The starting design was a 114-residue nanobody set against an Rrf2 family transcriptional regulator from unclassified Candidatus Omnitrophota. All structures and effects on binding described here were computed, and none was measured. Residues are numbered sequentially along each chain, without an antibody numbering scheme.

Target: MKISAKTEYACQALLELALHWPKVEPVQINTIADKHKISLKFLPHILLQLKQFGYVESSRGQKGGYLLAKSPKEISLVDVVTHFNDLKIKGPVQRSKGKVGNVLAAIWEETDQVLLNHLKNINFEDIAQRERKLTKIPMYTI

Starting nanobody: QVQLVESGGGLVQVGGSLRLSCVVSGSDFILSSIGWYRQAPGKRREMVADIFVSGSINYAGSVKGRFTISRDNAKKTSYLQMNNVKPEDTGVYYCRLVNGKEYWGQGTQVTVSS

In CDR1, Asp28 formed a salt bridge with target Lys88 but lay near the like-charged target Asp112. Binder Ile30 and Leu31 rested on target Leu116, with Leu31 also reaching Lys88 and Asp112. CDR2 gathered around target Asp79: binder Phe52 lay against it, while Val53, Ser54 and Ser56 hydrogen-bonded to it. In CDR3, Val98 touched target His83, and Asn99 and Gly100 bonded backbone to backbone with the target, the former at Asp86 and the latter at Thr82 and His83.

The first design combined Leu31Tyr, Phe52Tyr and Ser56Asn, and was predicted to bind far worse. The swaps added bulk against target Lys88, Asp112 and Leu116 and altered two neighbors of target Asp79. The nanobody could not be placed reliably, so the new contacts and the responsible swap were unknown.

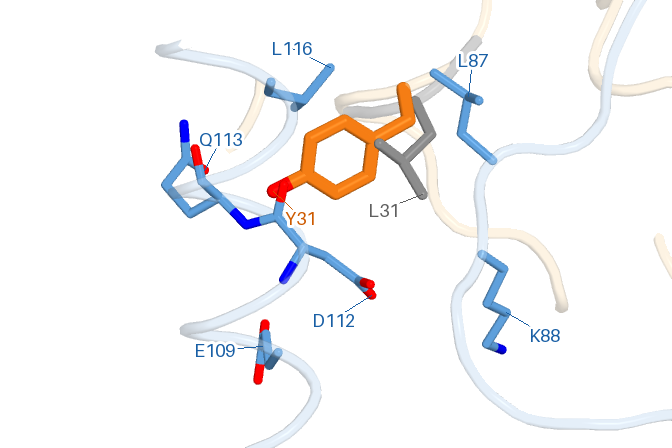
Leu31Tyr is overlaid on the earlier pose near target Lys88, Asp112 and Leu116, with the old side chain gray, the new one orange and target residues blue. Here and below, any dashes link polar atoms that lie close in one sampled model; the text counts only contacts that most of the models share.

Asp28Ser, Phe52Ile and Ser54His together were predicted to bind worse than the start. Binder Ser28 traded the salt bridge with target Lys88 for a hydrogen bond to Asp112. Ile52 and His54 still touched target Asp79, but the hydrogen bonds to it from binder positions 53, 54 and 56 all disappeared. Burying a carboxylate without hydrogen-bond partners is costly, which may explain the decline.

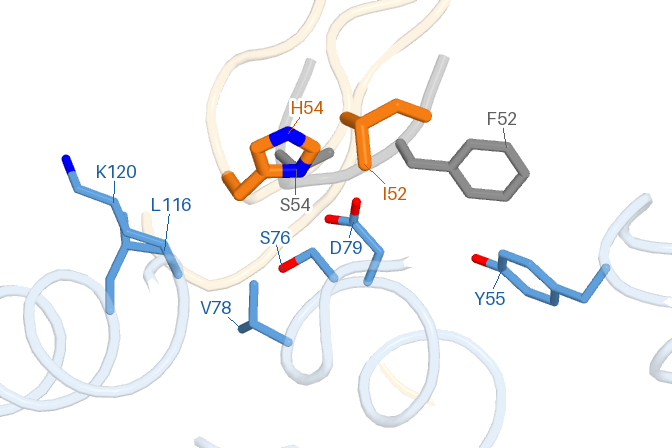
Ser54His and Phe52Ile are shown with target Ser76, Val78 and Asp79.

A design carrying Phe52His, Ser56Asn and Asn99His was also predicted to bind worse. It changed two partners of target Asp79 and the residue whose backbone had met target Asp86. Its placement was too uncertain to show which contacts suffered.

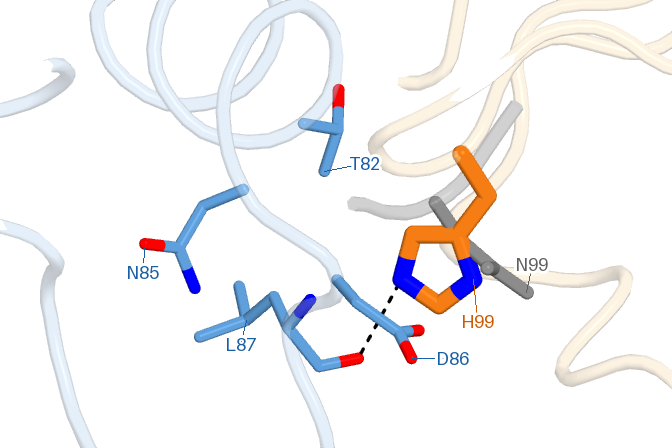
Asn99His is shown with target Thr82, Asn85 and Asp86.

With Asp28Ala, Asn58Asp and Gly100Tyr, predicted binding was far worse. Alanine could not keep the salt bridge to target Lys88, and binder Asn58 had only grazed target Gln52 and Phe53. A bulky ring at position 100 may have hindered the close backbone approach to target Thr82 and His83, though no dependable pose emerged to confirm this.

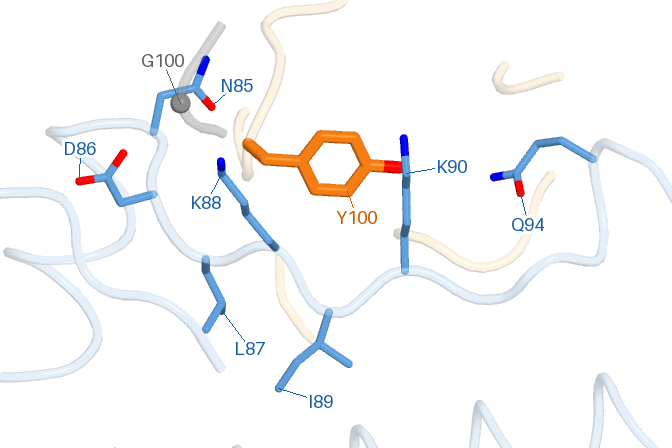
Gly100Tyr is shown with target Asn85, Asp86, Leu87 and Lys88.

The combination of Leu31Lys, Asn99Leu and Gly100Asn was predicted to bind far worse. It put a positive charge where leucine had touched target Leu116 and Lys88, and it replaced both CDR3 residues that had bonded to the target's backbone. The model settled on no clear arrangement, leaving these effects unresolved.

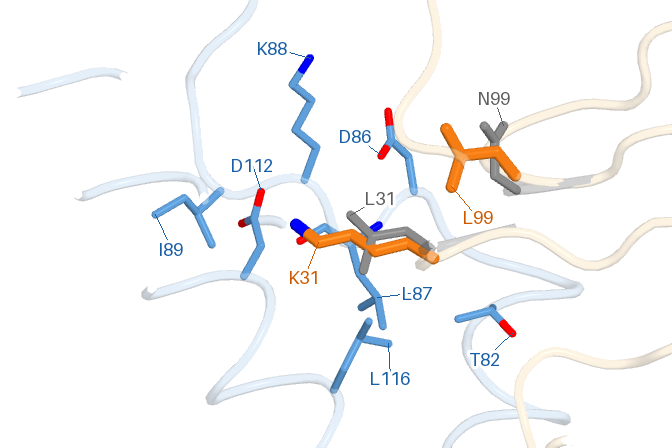
Leu31Lys and Asn99Leu are overlaid on the earlier pose near target Asp86, Lys88, Asp112 and Leu116.

Phe52Gly alone gave a design predicted to bind far worse. The binder's ring had lain against target Asp79, and without it the complex had no well-defined pose. The ring probably supplied contact surface or supported the shape of CDR2, which a flexible glycine could not do.

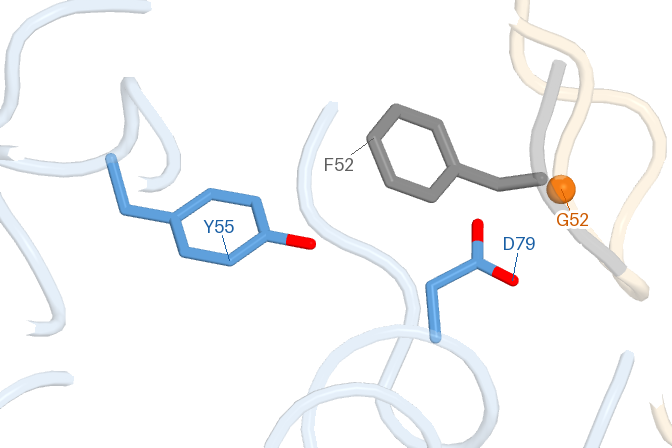
Phe52Gly is shown with target Tyr55 and Asp79.

Predicted binding was far worse for Leu31Ser, Ser54Asn and Asn99Lys. Serine offered less nonpolar surface to target Leu116, and the other swaps altered residues bonded to target Asp79 and Asp86. The new contacts could not be read with confidence, and the start remained the best design so far.

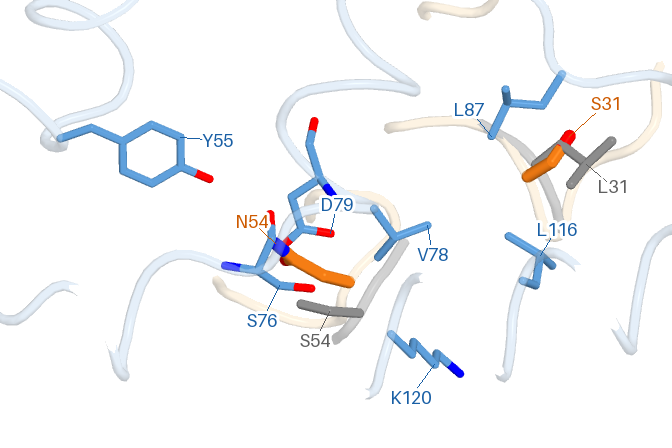
Ser54Asn and Leu31Ser are overlaid on the earlier pose near target Asp79, Leu87 and Leu116.

The next design carried Leu31Tyr, Ser32Ala and Ile34Val, and was predicted to bind better. Binder Tyr31 kept leucine's contacts with target Lys88, Asp112 and Leu116 and added a hydrogen bond to Asp112. Tyrosine seemed suited to this mixed patch, offering a ring to the nonpolar atoms and a hydroxyl to the acid. Binder Ser27 gained a hydrogen bond to target Lys88, while Ser56 lost its bond to Asp79.

Positions 32 and 34 had no stable contact with the target before or after, but could have acted through loop shape, so tyrosine could not take sole credit. Its presence here did suggest that the first design's trouble lay in CDR2. All three swaps were carried forward.

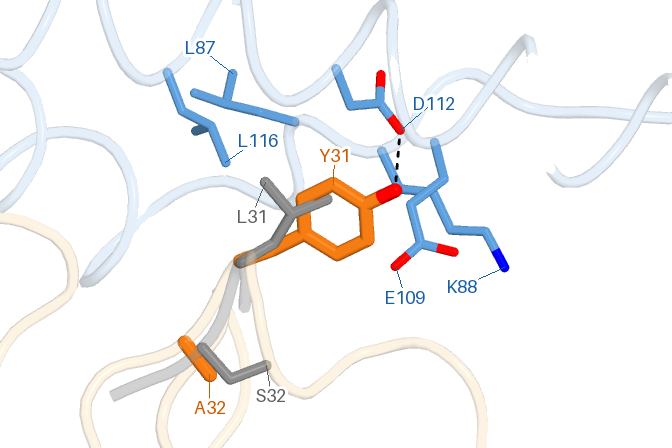
Leu31Tyr and Ser32Ala are shown with target Lys88, Asp112 and Leu116.

Adding Ile30Arg, Ile57Thr and Asn58Arg gave a design predicted to bind better than the best design so far. Binder Ile30 had by then rested against target Glu109 and Gln113. Arginine formed a salt bridge with the first, hydrogen-bonded to the second and also touched Leu116. Binder Arg58 turned a glancing contact into packing against target Phe53 and hydrogen bonds to the backbone of Gln52 and Phe53.

Both arginines plausibly helped by bringing long, positively charged hydrogen-bond donors to target oxygens, although neither was tested alone. Position 57 stayed clear of the target, and binder Ser27 lost its bond to Lys88. The three swaps were kept.

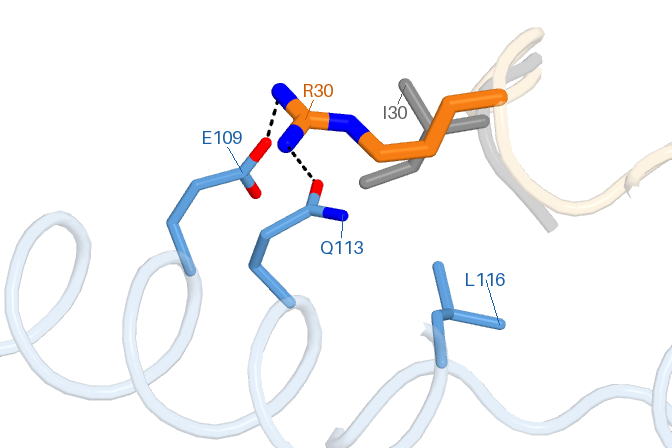
Ile30Arg is shown with target Glu109, Gln113 and Leu116.

Glu102Gln left predicted binding about the same. Neither side chain made lasting contact with the target, so this charge appeared to matter little. The swap was not kept.

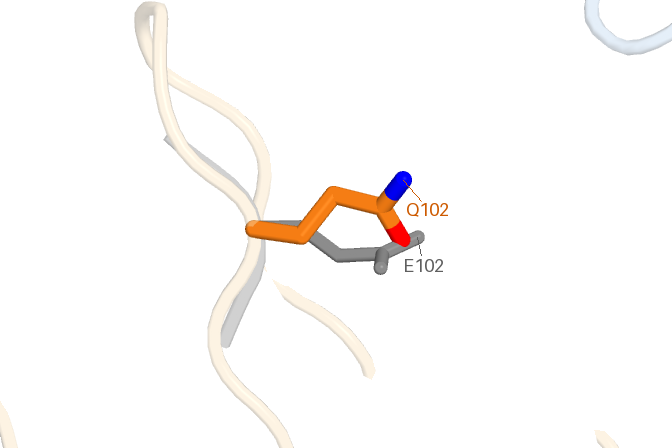
Glu102Gln is shown with no target residue close enough to draw.

A design with Asp28Asn, Tyr31Phe and Asn99Gly was predicted to bind about as well as the best design so far. Binder Phe31 lost the hydrogen bond to target Asp112 and the contact with Lys88, but reached Leu115. Asn28 shed the negative charge near target Glu109 and bonded to Asp112 and the backbone of Ile89. Position 99 touched the target only lightly in either form. Gains and losses may have canceled, and none of the swaps was retained.

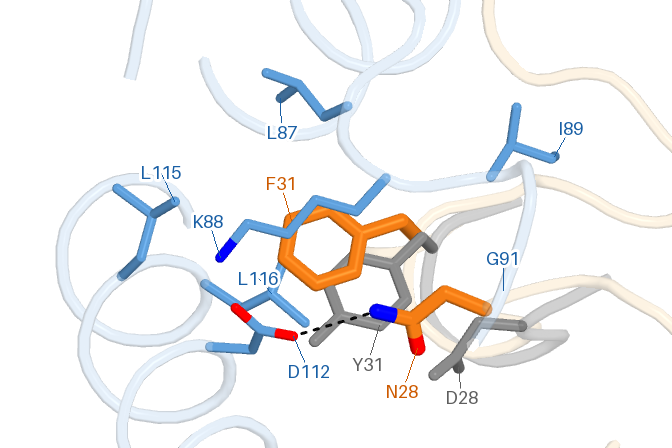
Tyr31Phe and Asp28Asn are shown with target Lys88, Ile89, Asp112 and Leu115.

Ser56Asn on its own made no clear difference to predicted binding and was not kept. Asparagine hydrogen-bonded to target Asp79, which serine had only brushed in the best design so far, but the extra bond brought no evident gain. This tolerance pointed to the position 52 swap in the first design, although the background differed.

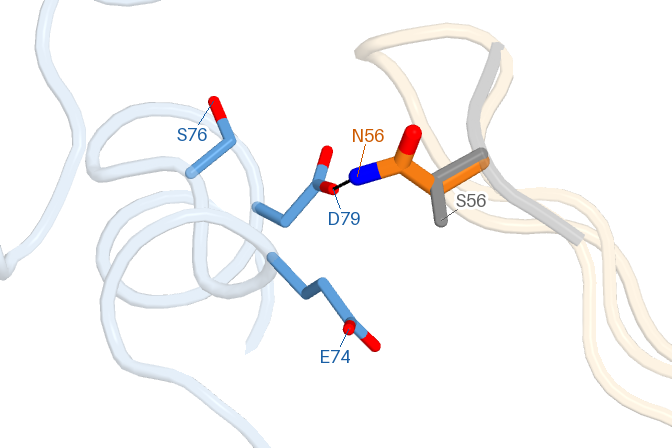
Ser56Asn is shown with target Glu74, Ser76 and Asp79.

The design combining Tyr31Phe, Arg58Leu and Gly100Gln was predicted to bind far worse. Binder Phe31 kept its packing but lost the bond to target Asp112. Leu58 could not replace arginine's bonds to the backbone of target Gln52 and Phe53, and Gln100 lay against target Phe84 without glycine's backbone bonds to Thr82 and His83. Since Phe31 had been tolerated in another combination, positions 58 and 100 were the likelier causes.

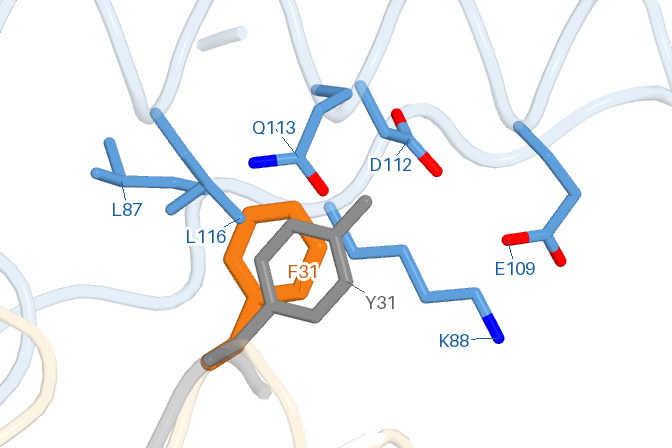
Tyr31Phe is shown with target Leu87, Lys88, Asp112 and Leu116.

Asp28Gly, Arg30Ser and Ser33Thr made predicted binding worse. Binder Ser30 lost the salt bridge to target Glu109 and the hydrogen bond to Gln113, which was the most evident explanation. Gly28 and Thr33 made only faint contacts. Binder Tyr31 also slipped off target Leu87, and Phe52 off His83.

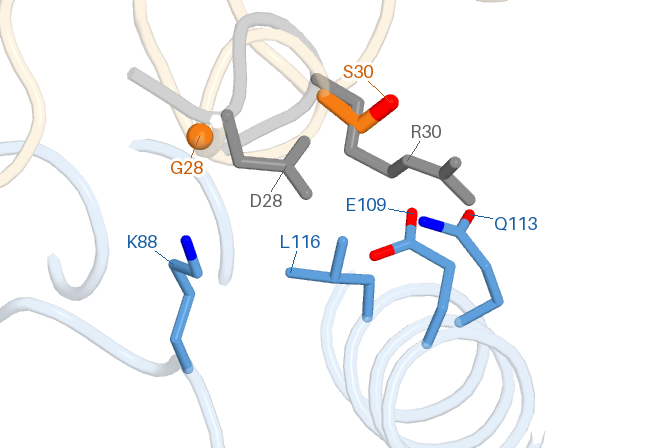
Arg30Ser and Asp28Gly are shown with target Lys88, Glu109 and Gln113.

With the single swap Asp28Ile, the nanobody was predicted to bind better than the best design so far. Aspartate had been touching target Lys88 without its original salt bridge, and lay near the like-charged Glu109. Isoleucine only skimmed Lys88, so relief of repulsion was a likelier explanation than new packing. The other uncharged replacements had brought no gain, but each came with additional swaps that could have masked one. Binder Asn99 also gained a hydrogen bond and packing with target Asp86, while Arg30 left Leu116 and Tyr31 left Leu87. The swap was kept.

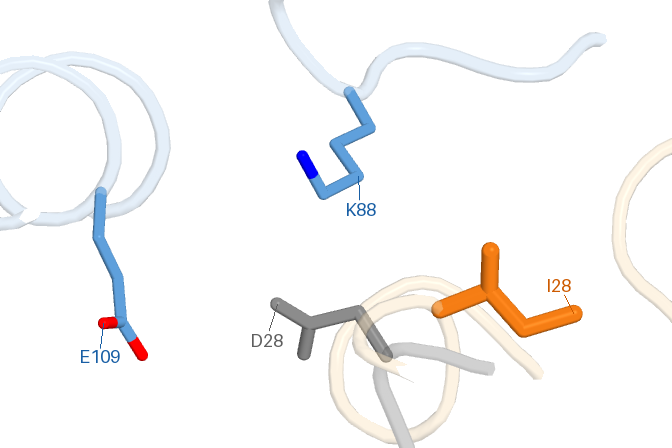
Asp28Ile is shown with target Lys88 and Glu109.

This design was the best overall. It carried Asp28Ile, Ile30Arg, Leu31Tyr, Ser32Ala, Ile34Val, Ile57Thr and Asn58Arg, had a confidently modelled interface, and was predicted to bind far better than the start.

Final nanobody: QVQLVESGGGLVQVGGSLRLSCVVSGSIFRYASVGWYRQAPGKRREMVADIFVSGSTRYAGSVKGRFTISRDNAKKTSYLQMNNVKPEDTGVYYCRLVNGKEYWGQGTQVTVSS

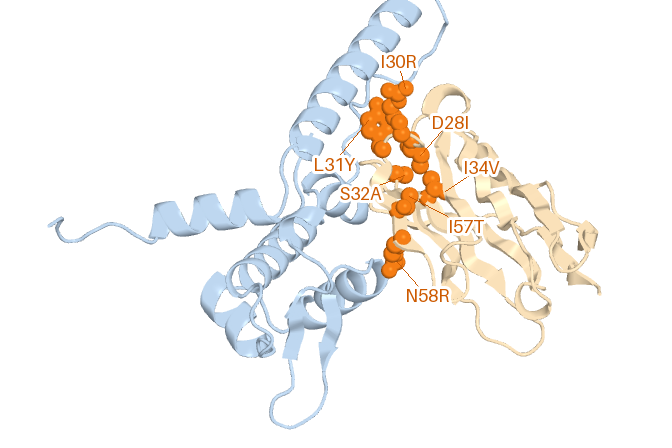
The whole final complex is shown with the target pale blue, the binder pale orange and the side chains that differ from the start as orange spheres.

Overall, the predictions favored a CDR1 matched to the target's partly acidic helix, with arginine at 30 for Glu109, an aromatic ring at 31 against Asp112 and Leu116, and isoleucine in place of an acid at 28. In CDR2 they favored Phe52 and the hydrogen bonds from Val53 and Ser54 to target Asp79, serine or asparagine at 56, and arginine at 58 for the backbone of target Gln52 and Phe53. In CDR3 they favored Gly100 against target Thr82 and His83, flanked on one side by Val98 on His83 and Asn99 on Asp86.

The clearest thing to avoid was removing the side chain at binder position 52. Designs that enlarged position 54 or 100, or gave up either arginine, were also predicted to bind worse, though those swaps were only tested in combination.